Client: The site on this bacterial ABC transporter domain-containing protein mixes aromatic and aliphatic side chains with charged and polar ones. How does a minibinder cover the greasy parts while satisfying the rest?

Target: MKPVLMCRDVIVDFDGFRALQGVDLTVYPHEVRFLIGPNGAGKTTLLDVICGRTRATDGRVMFFSHDITKQPEYEIVQMGIARKFQSPSIFPFLTVWENMELAIRQDRRLRSVLRAKRTEKEEEIMAAQLERMGLLDERHRLAGTLSHGQKQWLEIGMQLIQRPQLLLLDEPIAGMSAAERERTGEWLHEIAEHCAVIIVEHDMDFVRRYSKQVTVMHEGKVLCEGSIDEVQQNEQVIDVYLGRRKNACYVSGM

Starting binder: MSNNVKITPLPNSKFDPENPEYVAVDFIVESPRFGLLAVFRFKEGDKFRQVISNKNGEVLVERELTKEQVKEHVEMVFKIYREQNQ

A model of the two together, with the target as the first chain:
Amino acid sequence: MKPVLMCRDVIVDFDGFRALQGVDLTVYPHEVRFLIGPNGAGKTTLLDVICGRTRATDGRVMFFSHDITKQPEYEIVQMGIARKFQSPSIFPFLTVWENMELAIRQDRRLRSVLRAKRTEKEEEIMAAQLERMGLLDERHRLAGTLSHGQKQWLEIGMQLIQRPQLLLLDEPIAGMSAAERERTGEWLHEIAEHCAVIIVEHDMDFVRRYSKQVTVMHEGKVLCEGSIDEVQQNEQVIDVYLGRRKNACYVSGM
Amino acid sequence: MSNNVKITPLPNSKFDPENPEYVAVDFIVESPRFGLLAVFRFKEGDKFRQVISNKNGEVLVERELTKEQVKEHVEMVFKIYREQNQ
């Protein structure tokens, strides 16, 4: 199977501090890859490199057969890599519907196909996406009045309507209720039917319940990859969490 | 939780949530995903037309607003602007 994403020996140096110290990562079609590790492990920096927000100091990033290492963020988005950041990037002063309108009309591929029947076809696509997210009844509300979990869902929906091939999710369940987290976990599998997903999370109950393949990062490097069970039995991973226990009151479920 | 969009009022714009007839209250919003967008509001009789354009002048979103809807939108814009400047 041909990979969607391949990172080879990726290094990021910020004025002598190496936030990434030679990262290898390969992600396949329809995969949900959980990226875990302590704060400062380089997880967000790696997502920033993949989406073109941060330029790698060295190494290579391949998206299918294309070298995207030096491509700007806007071109990478057009190639089919979408990013949801930790903080929402929705337009709170616009309605849910208007946020979706912005998203669907920014997709140049969709605009060229739908030109003759734009409004009617766009409304069908937007309504269907909002229905899948449980936000259709909320479509006329200002997005700023949504709950935190609903805002995260809206932002993800705005990305999905552009039909990405790779979706990068940075702590999407932060601040969600238990019910919202469960619903999000179930949606990851539906999303994966159409694109690959890399998801950064810290909630180990969520990771255990919804992950199949996990990559553990520490100090800008990949420690190991495998199922959550294999990762939790890895001695290097255990040492990282044992050291955290000794040095801080850390209540992680890991 | 703060939002990643950033509002910059155009020159001579006023942000007064108690005066929803700010037809000329125009601003630039910067989005990590969409880049720079311009938001304009025009008074059309007793109603308002809100237009959102990209940097090339292409209209992406257009909506008719009542005075009450303008007030609601302006109050949200002002909330965001205050939060980003703290």

Consultant: This one lays its strands and a helix over the target's Phe91, Pro92, Phe93 and Leu102, with salt bridges to the target's Glu98 and Arg111. All structures and binding effects here are computed, not measured.

Client: Taking that binder as the parent sequence, would N4L+S31W+M76S hurt how it sticks?

Consultant: Yes, it's predicted to hurt badly, and no reliable pose emerges. In the parent, the binder's loop residue Asn4 hydrogen-bonds to the target's Ser87 and Ser89, which a leucine side chain cannot do. Tryptophan may crowd the target's Phe91, while serine is much shorter than the helix methionine lying across the target's Pro92 and Phe93. Any of these could be responsible.

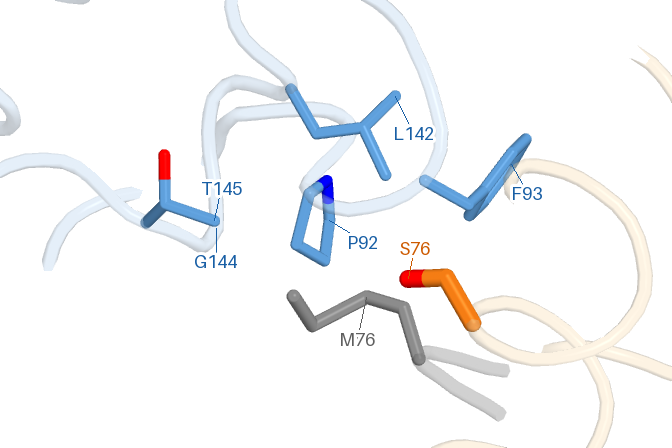
M76S near the target's Pro92, Phe93 and Leu142, with the old side chain gray, the new one orange and target residues blue. The close-ups each come from a single predicted structure, whose polar contacts are dashed; the description keeps to bonds found in a majority of the models.

Client: Does R33H+V61A+V77I compromise binding relative to the parent?

Consultant: No, it's predicted to match it, so the parent stays. In a binder loop, His33 trades arginine's hydrogen bonds to the target's Met158 backbone and Gln159 for one to Glu155. The binder's Ala61 reaches less surface than valine, and its Ile77 still meets the target's Phe93. Gains and losses may cancel.

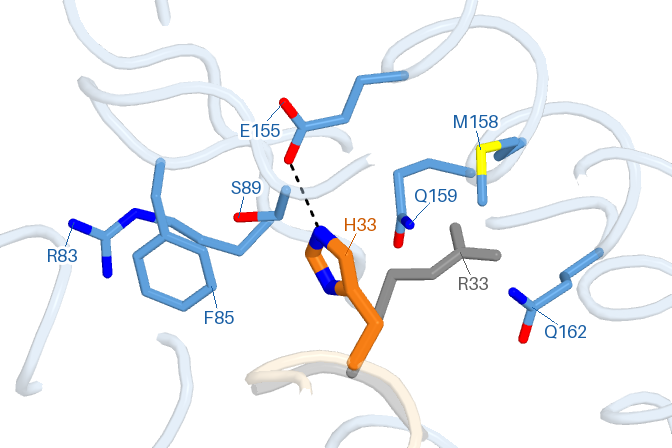
R33H beside the target's Phe85, Glu155 and Gln159.

Client: Is I52M+E72L+M76L a favourable change?

Consultant: No, probably unfavourable in the model, so it's set aside. The binder's strand residue Met52 reaches more hydrophobic surface than isoleucine did. On its helix, though, Leu72 only grazes the target's Leu142, and Leu76 loses the target's Pro92 and Phe93. Branched leucine may lack methionine's reach.

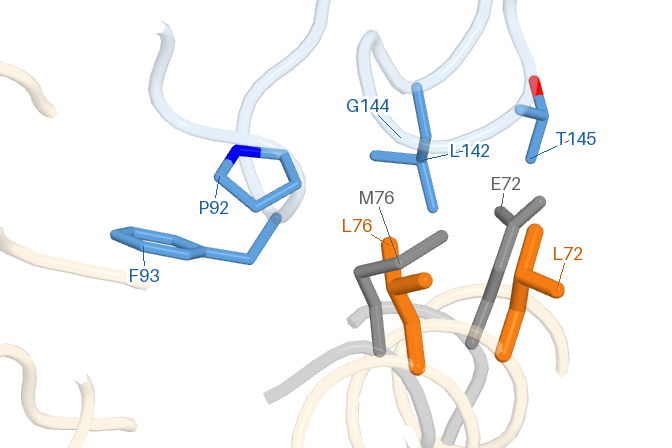
M76L and E72L near the target's Pro92, Phe93 and Leu142.

Client: Does M1D+S2Q+I7W weaken the interaction?

Consultant: Yes, the prediction is far weaker, with no dependable binding arrangement. The binder's first two residues hardly meet the target in the parent, whereas Ile7, on its first strand, rests against the target's Phe93. I suspect tryptophan's bulk, though the mutations aren't separated.

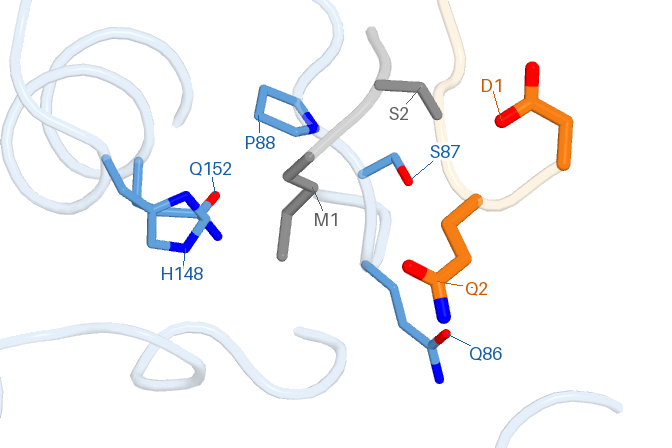
S2Q and M1D, overlaid on the parent's pose, near the target's Gln86, Ser87 and Pro88.

Client: Is the binder improved by M1H+V29Y+F34T?

Consultant: It appears not; predicted binding worsens sharply and the pose becomes uncertain. The binder's strand residue Val29 sits against the target's Phe93, where tyrosine may not fit. Threonine also replaces the binder's Phe34, whose ring spans the target's Phe91, Leu102 and Met158.

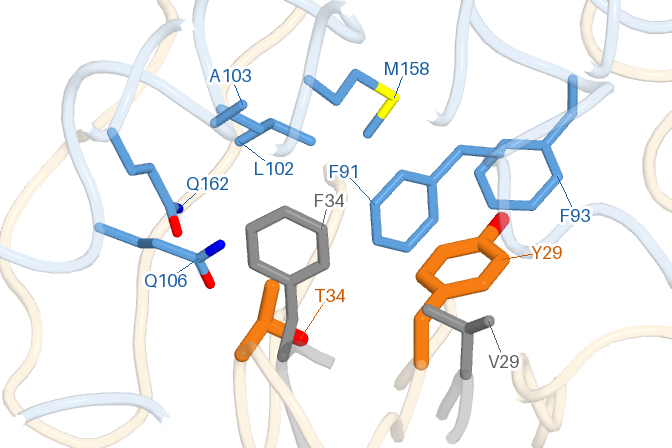
F34T and V29Y with the target's Phe91, Phe93 and Leu102.

Client: Would R33M+N56D+H73Q hurt binding?

Consultant: No, it should help, according to the model, and this mutant becomes the parent sequence. The binder's Met33 gives up arginine's hydrogen bonds but nestles against the target's Met158 and Gln159, perhaps sparing the cost of burying a charge. The binder's Gln73 loses histidine's hydrogen bond to the target's Phe93 backbone, and its Asp56 makes no lasting contact. No single mutation can take the credit.

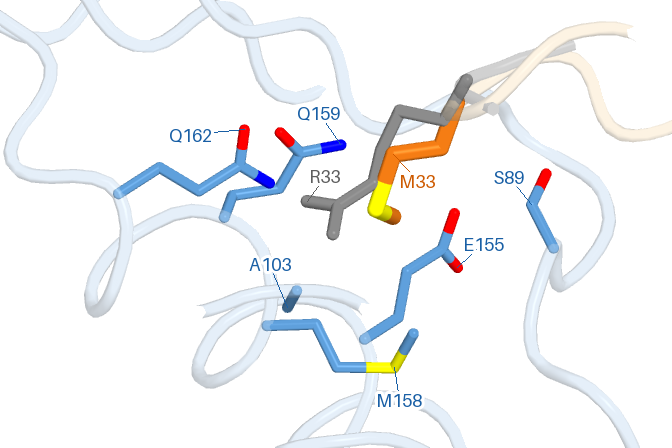
R33M beside the target's Met158 and Gln159.

Client: Does N3S+N4K+R63K compromise binding against that new parent?

Consultant: No, the prediction is level, and the parent stands. The binder's Lys4 loses asparagine's hydrogen bonds, but Ser3 next door picks up bonds to the target's Ser87 and Ser89, possibly compensating. The binder's Lys63 preserves arginine's salt bridge to the target's Glu98.

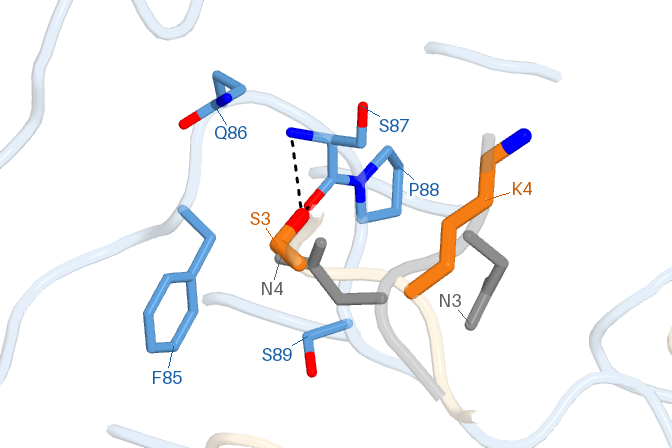
N3S and N4K near the target's Ser87, Pro88 and Ser89, with the old binder overlaid on the new pose.

Client: Would you call N3E+Q73R+V77G+I80L favourable?

Consultant: It's predicted to be neutral, so nothing carries forward. On the binder's helix, Arg73 gains a salt bridge to the target's Glu98 and Leu80 keeps contact with its Pro92. The binder's Gly77 nearly loses the target's Phe93, and its Glu3 only skims the surface. Lost packing may offset the added charge pair.

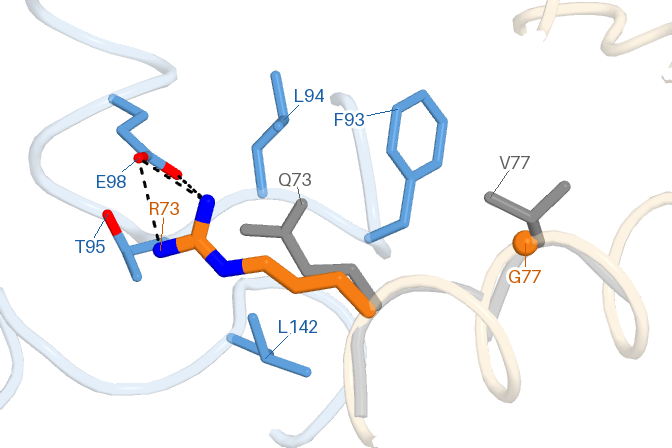
Q73R and V77G near the target's Phe93, Glu98 and Leu142.

Client: Does N3S+F34L+R63K weaken the interaction?

Consultant: No, the modelled interaction is essentially unaffected, and we keep the parent. The binder's Leu34 retains phenylalanine's contacts with the target's Phe91, Leu102, Ala103 and Gln106, losing Met158, so a ring seems unnecessary. The binder's Ser3 hydrogen-bonds to the target's backbone, and its Lys63 still pairs with the target's Glu98.

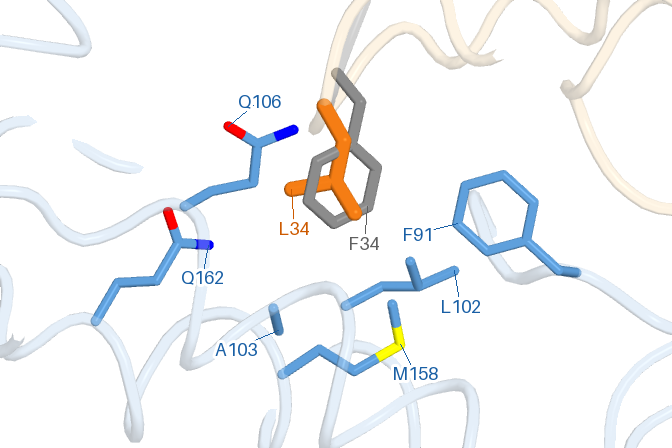
F34L among the target's Phe91, Leu102, Ala103 and Gln106.

Client: Is the binder improved by S31A+F34K+L60M+E72P?

Consultant: It appears not; predicted binding is unchanged, as is the parent. The binder's Ala31 still meets the target's Phe91, but its Lys34 holds no stable contact and its Pro72 scarcely reaches the target's Leu142. The binder's strand residue Met60 extends beyond leucine's footprint to the target's Gln106 and Arg111, which may make up the difference.

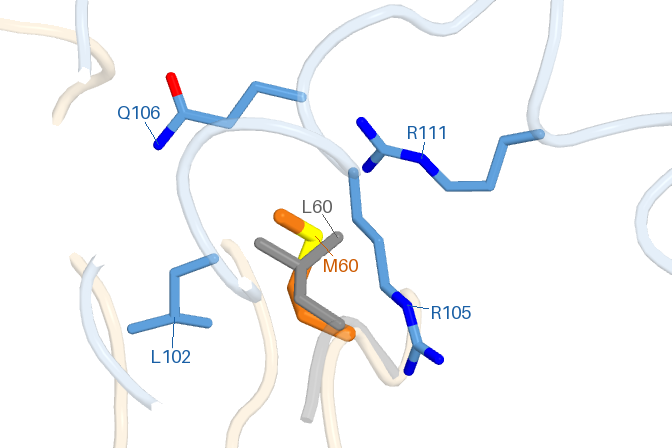
L60M beside the target's Leu102, Arg105, Gln106 and Arg111.

Client: Would N3S+F34L+V61L hurt how it sticks?

Consultant: No, it's expected to help, and this becomes the parent sequence. The binder's Ser3 hydrogen-bonds to the target's Ile90 backbone, and its Leu34 adds a backbone hydrogen bond to the target's Gln106. On the binder's fifth strand, Leu61 lies along the target's Glu98 and Glu101, where valine met Glu101 and Leu102. The other two mutations were neutral alongside R63K, which points tentatively to V61L, perhaps covering the glutamates' nonpolar stems.

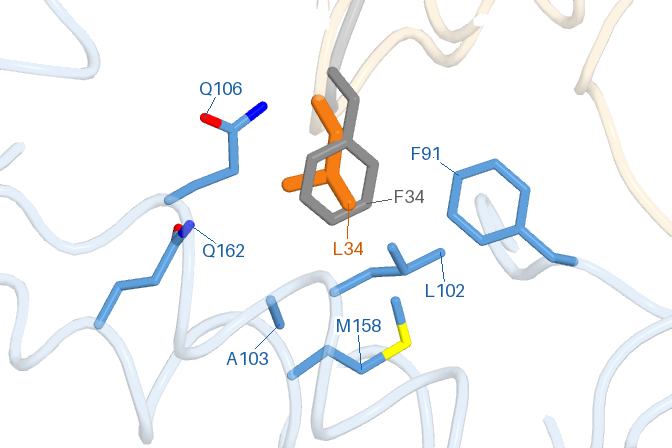
F34L with the target's Phe91, Leu102 and Gln106.

Client: Does S31V+P32Q+L34Y compromise binding relative to that parent?

Consultant: Yes, severely, the model says. The binder's Tyr34 keeps only the target's Phe91 out of leucine's partners, and its Gln32 loses proline's contact with the target's Ser89. The binder's Val31 still touches that same phenylalanine. Tyrosine's rigid, hydroxyl-tipped ring may fit poorly, but the loop change could matter too.

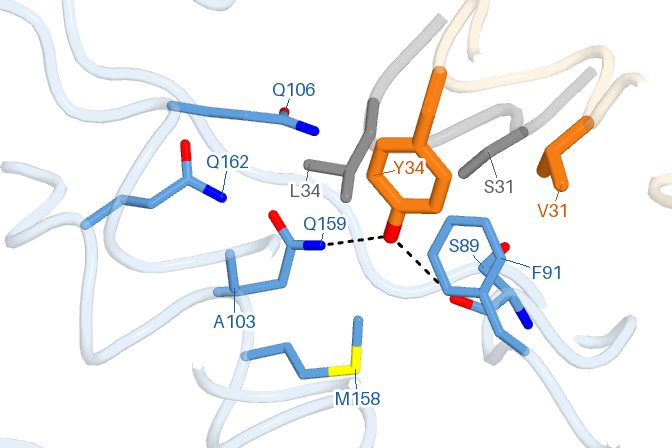
L34Y and S31V near the target's Ser89, Phe91 and Gln106.

Client: Is L61Y+E72V+M76K a favourable change?

Consultant: No, it's predicted to be strongly unfavourable. The binder's Tyr61 gains a hydrogen bond to the target's Glu98 but loses Glu101, and its Val72 slips away from the target's Leu142. The binder's Lys76 loses the target's Pro92 and brings a charge near Phe93, plausibly a poor substitute for methionine.

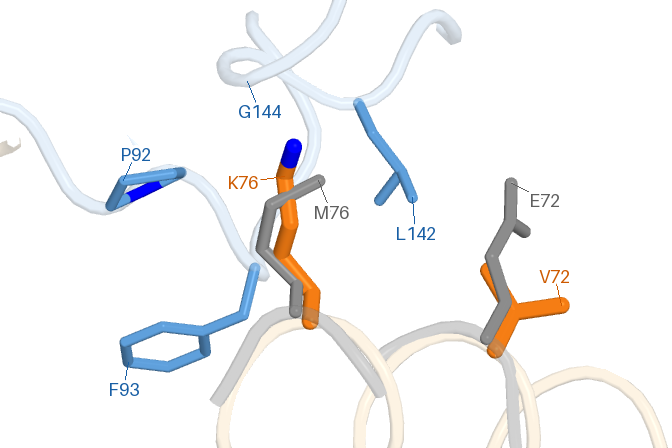
M76K and E72V near the target's Pro92, Phe93 and Leu142.

Client: Does R63K+E64T+V74M+V77A weaken the interaction?

Consultant: No, the predicted interaction tightens, making this the parent sequence. The binder's Lys63 keeps the salt bridge that arginine now makes to the target's Glu101, and its Ala77 touches the target's Phe93 as valine did. The binder's Thr64 and Met74 have no persistent target partners. These contacts don't explain the gain.

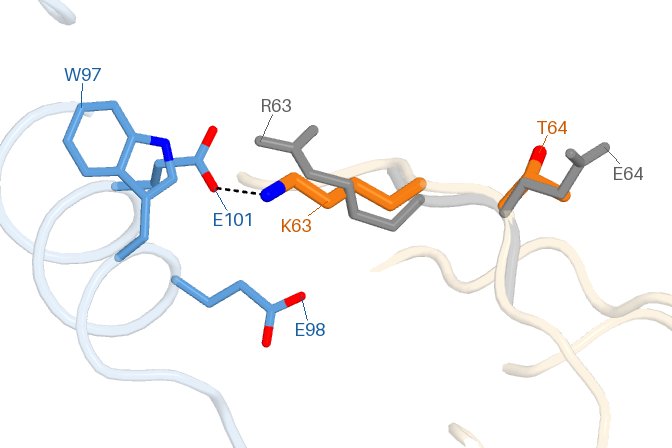
R63K and E64T near the target's Trp97, Glu98 and Glu101.

Client: Is the binder improved by L34I+N54Y+L60F?

Consultant: It appears not; computed binding worsens. The binder's Ile34 loses the target's Ala103 and the backbone hydrogen bond to Gln106, perhaps because it branches nearer the backbone. On the binder's strands, Tyr54 preserves a hydrogen bond to the target's Gln106 and Phe60 adds contact with it. However, the salt bridge from the binder's Glu58 to the target's Arg111 disappears.

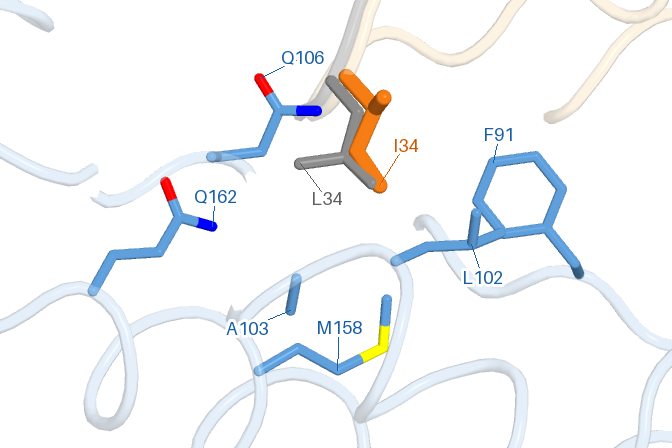
L34I among the target's Phe91, Leu102, Ala103 and Gln106.

Client: Which design comes out best overall?

Consultant: The current parent, predicted to bind far better than the start, with a confidently modelled interface. It carries N3S+R33M+F34L+N56D+V61L+R63K+E64T+H73Q+V74M+V77A.

Final binder: MSSNVKITPLPNSKFDPENPEYVAVDFIVESPMLGLLAVFRFKEGDKFRQVISNKDGEVLLEKTLTKEQVKEQMEMAFKIYREQNQ

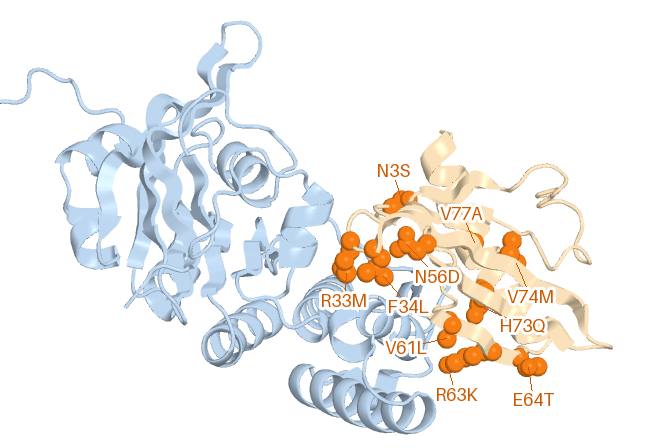
The final complex, with the target pale blue, the binder pale orange and side chains that differ from the start as orange spheres.

Client: So what does this target want?

Consultant: The predictions favour nonpolar cover for the target's Phe91, Pro92, Phe93 and Leu102. On the binder, that means Ile7, Phe27 and Val29, a small residue at 31, leucine or phenylalanine at 34, and methionine at 76. Methionine at 33 and leucine at 60 and 61 extend the cover, while position 77 tolerates several sizes.

Around that patch, they favour hydrogen bonds from the binder's N-terminal loop to the target's Ser87 and Ser89. They also favour complementary charges: binder Lys63 with target Glu101, and binder Asp56 and Glu58 with target Arg108 and Arg111.

They argue against large aromatics at binder positions 7, 29 and 31, threonine, isoleucine or tyrosine at 34, and replacing Met76. Each of those came with other mutations, so these are cautions rather than isolated effects.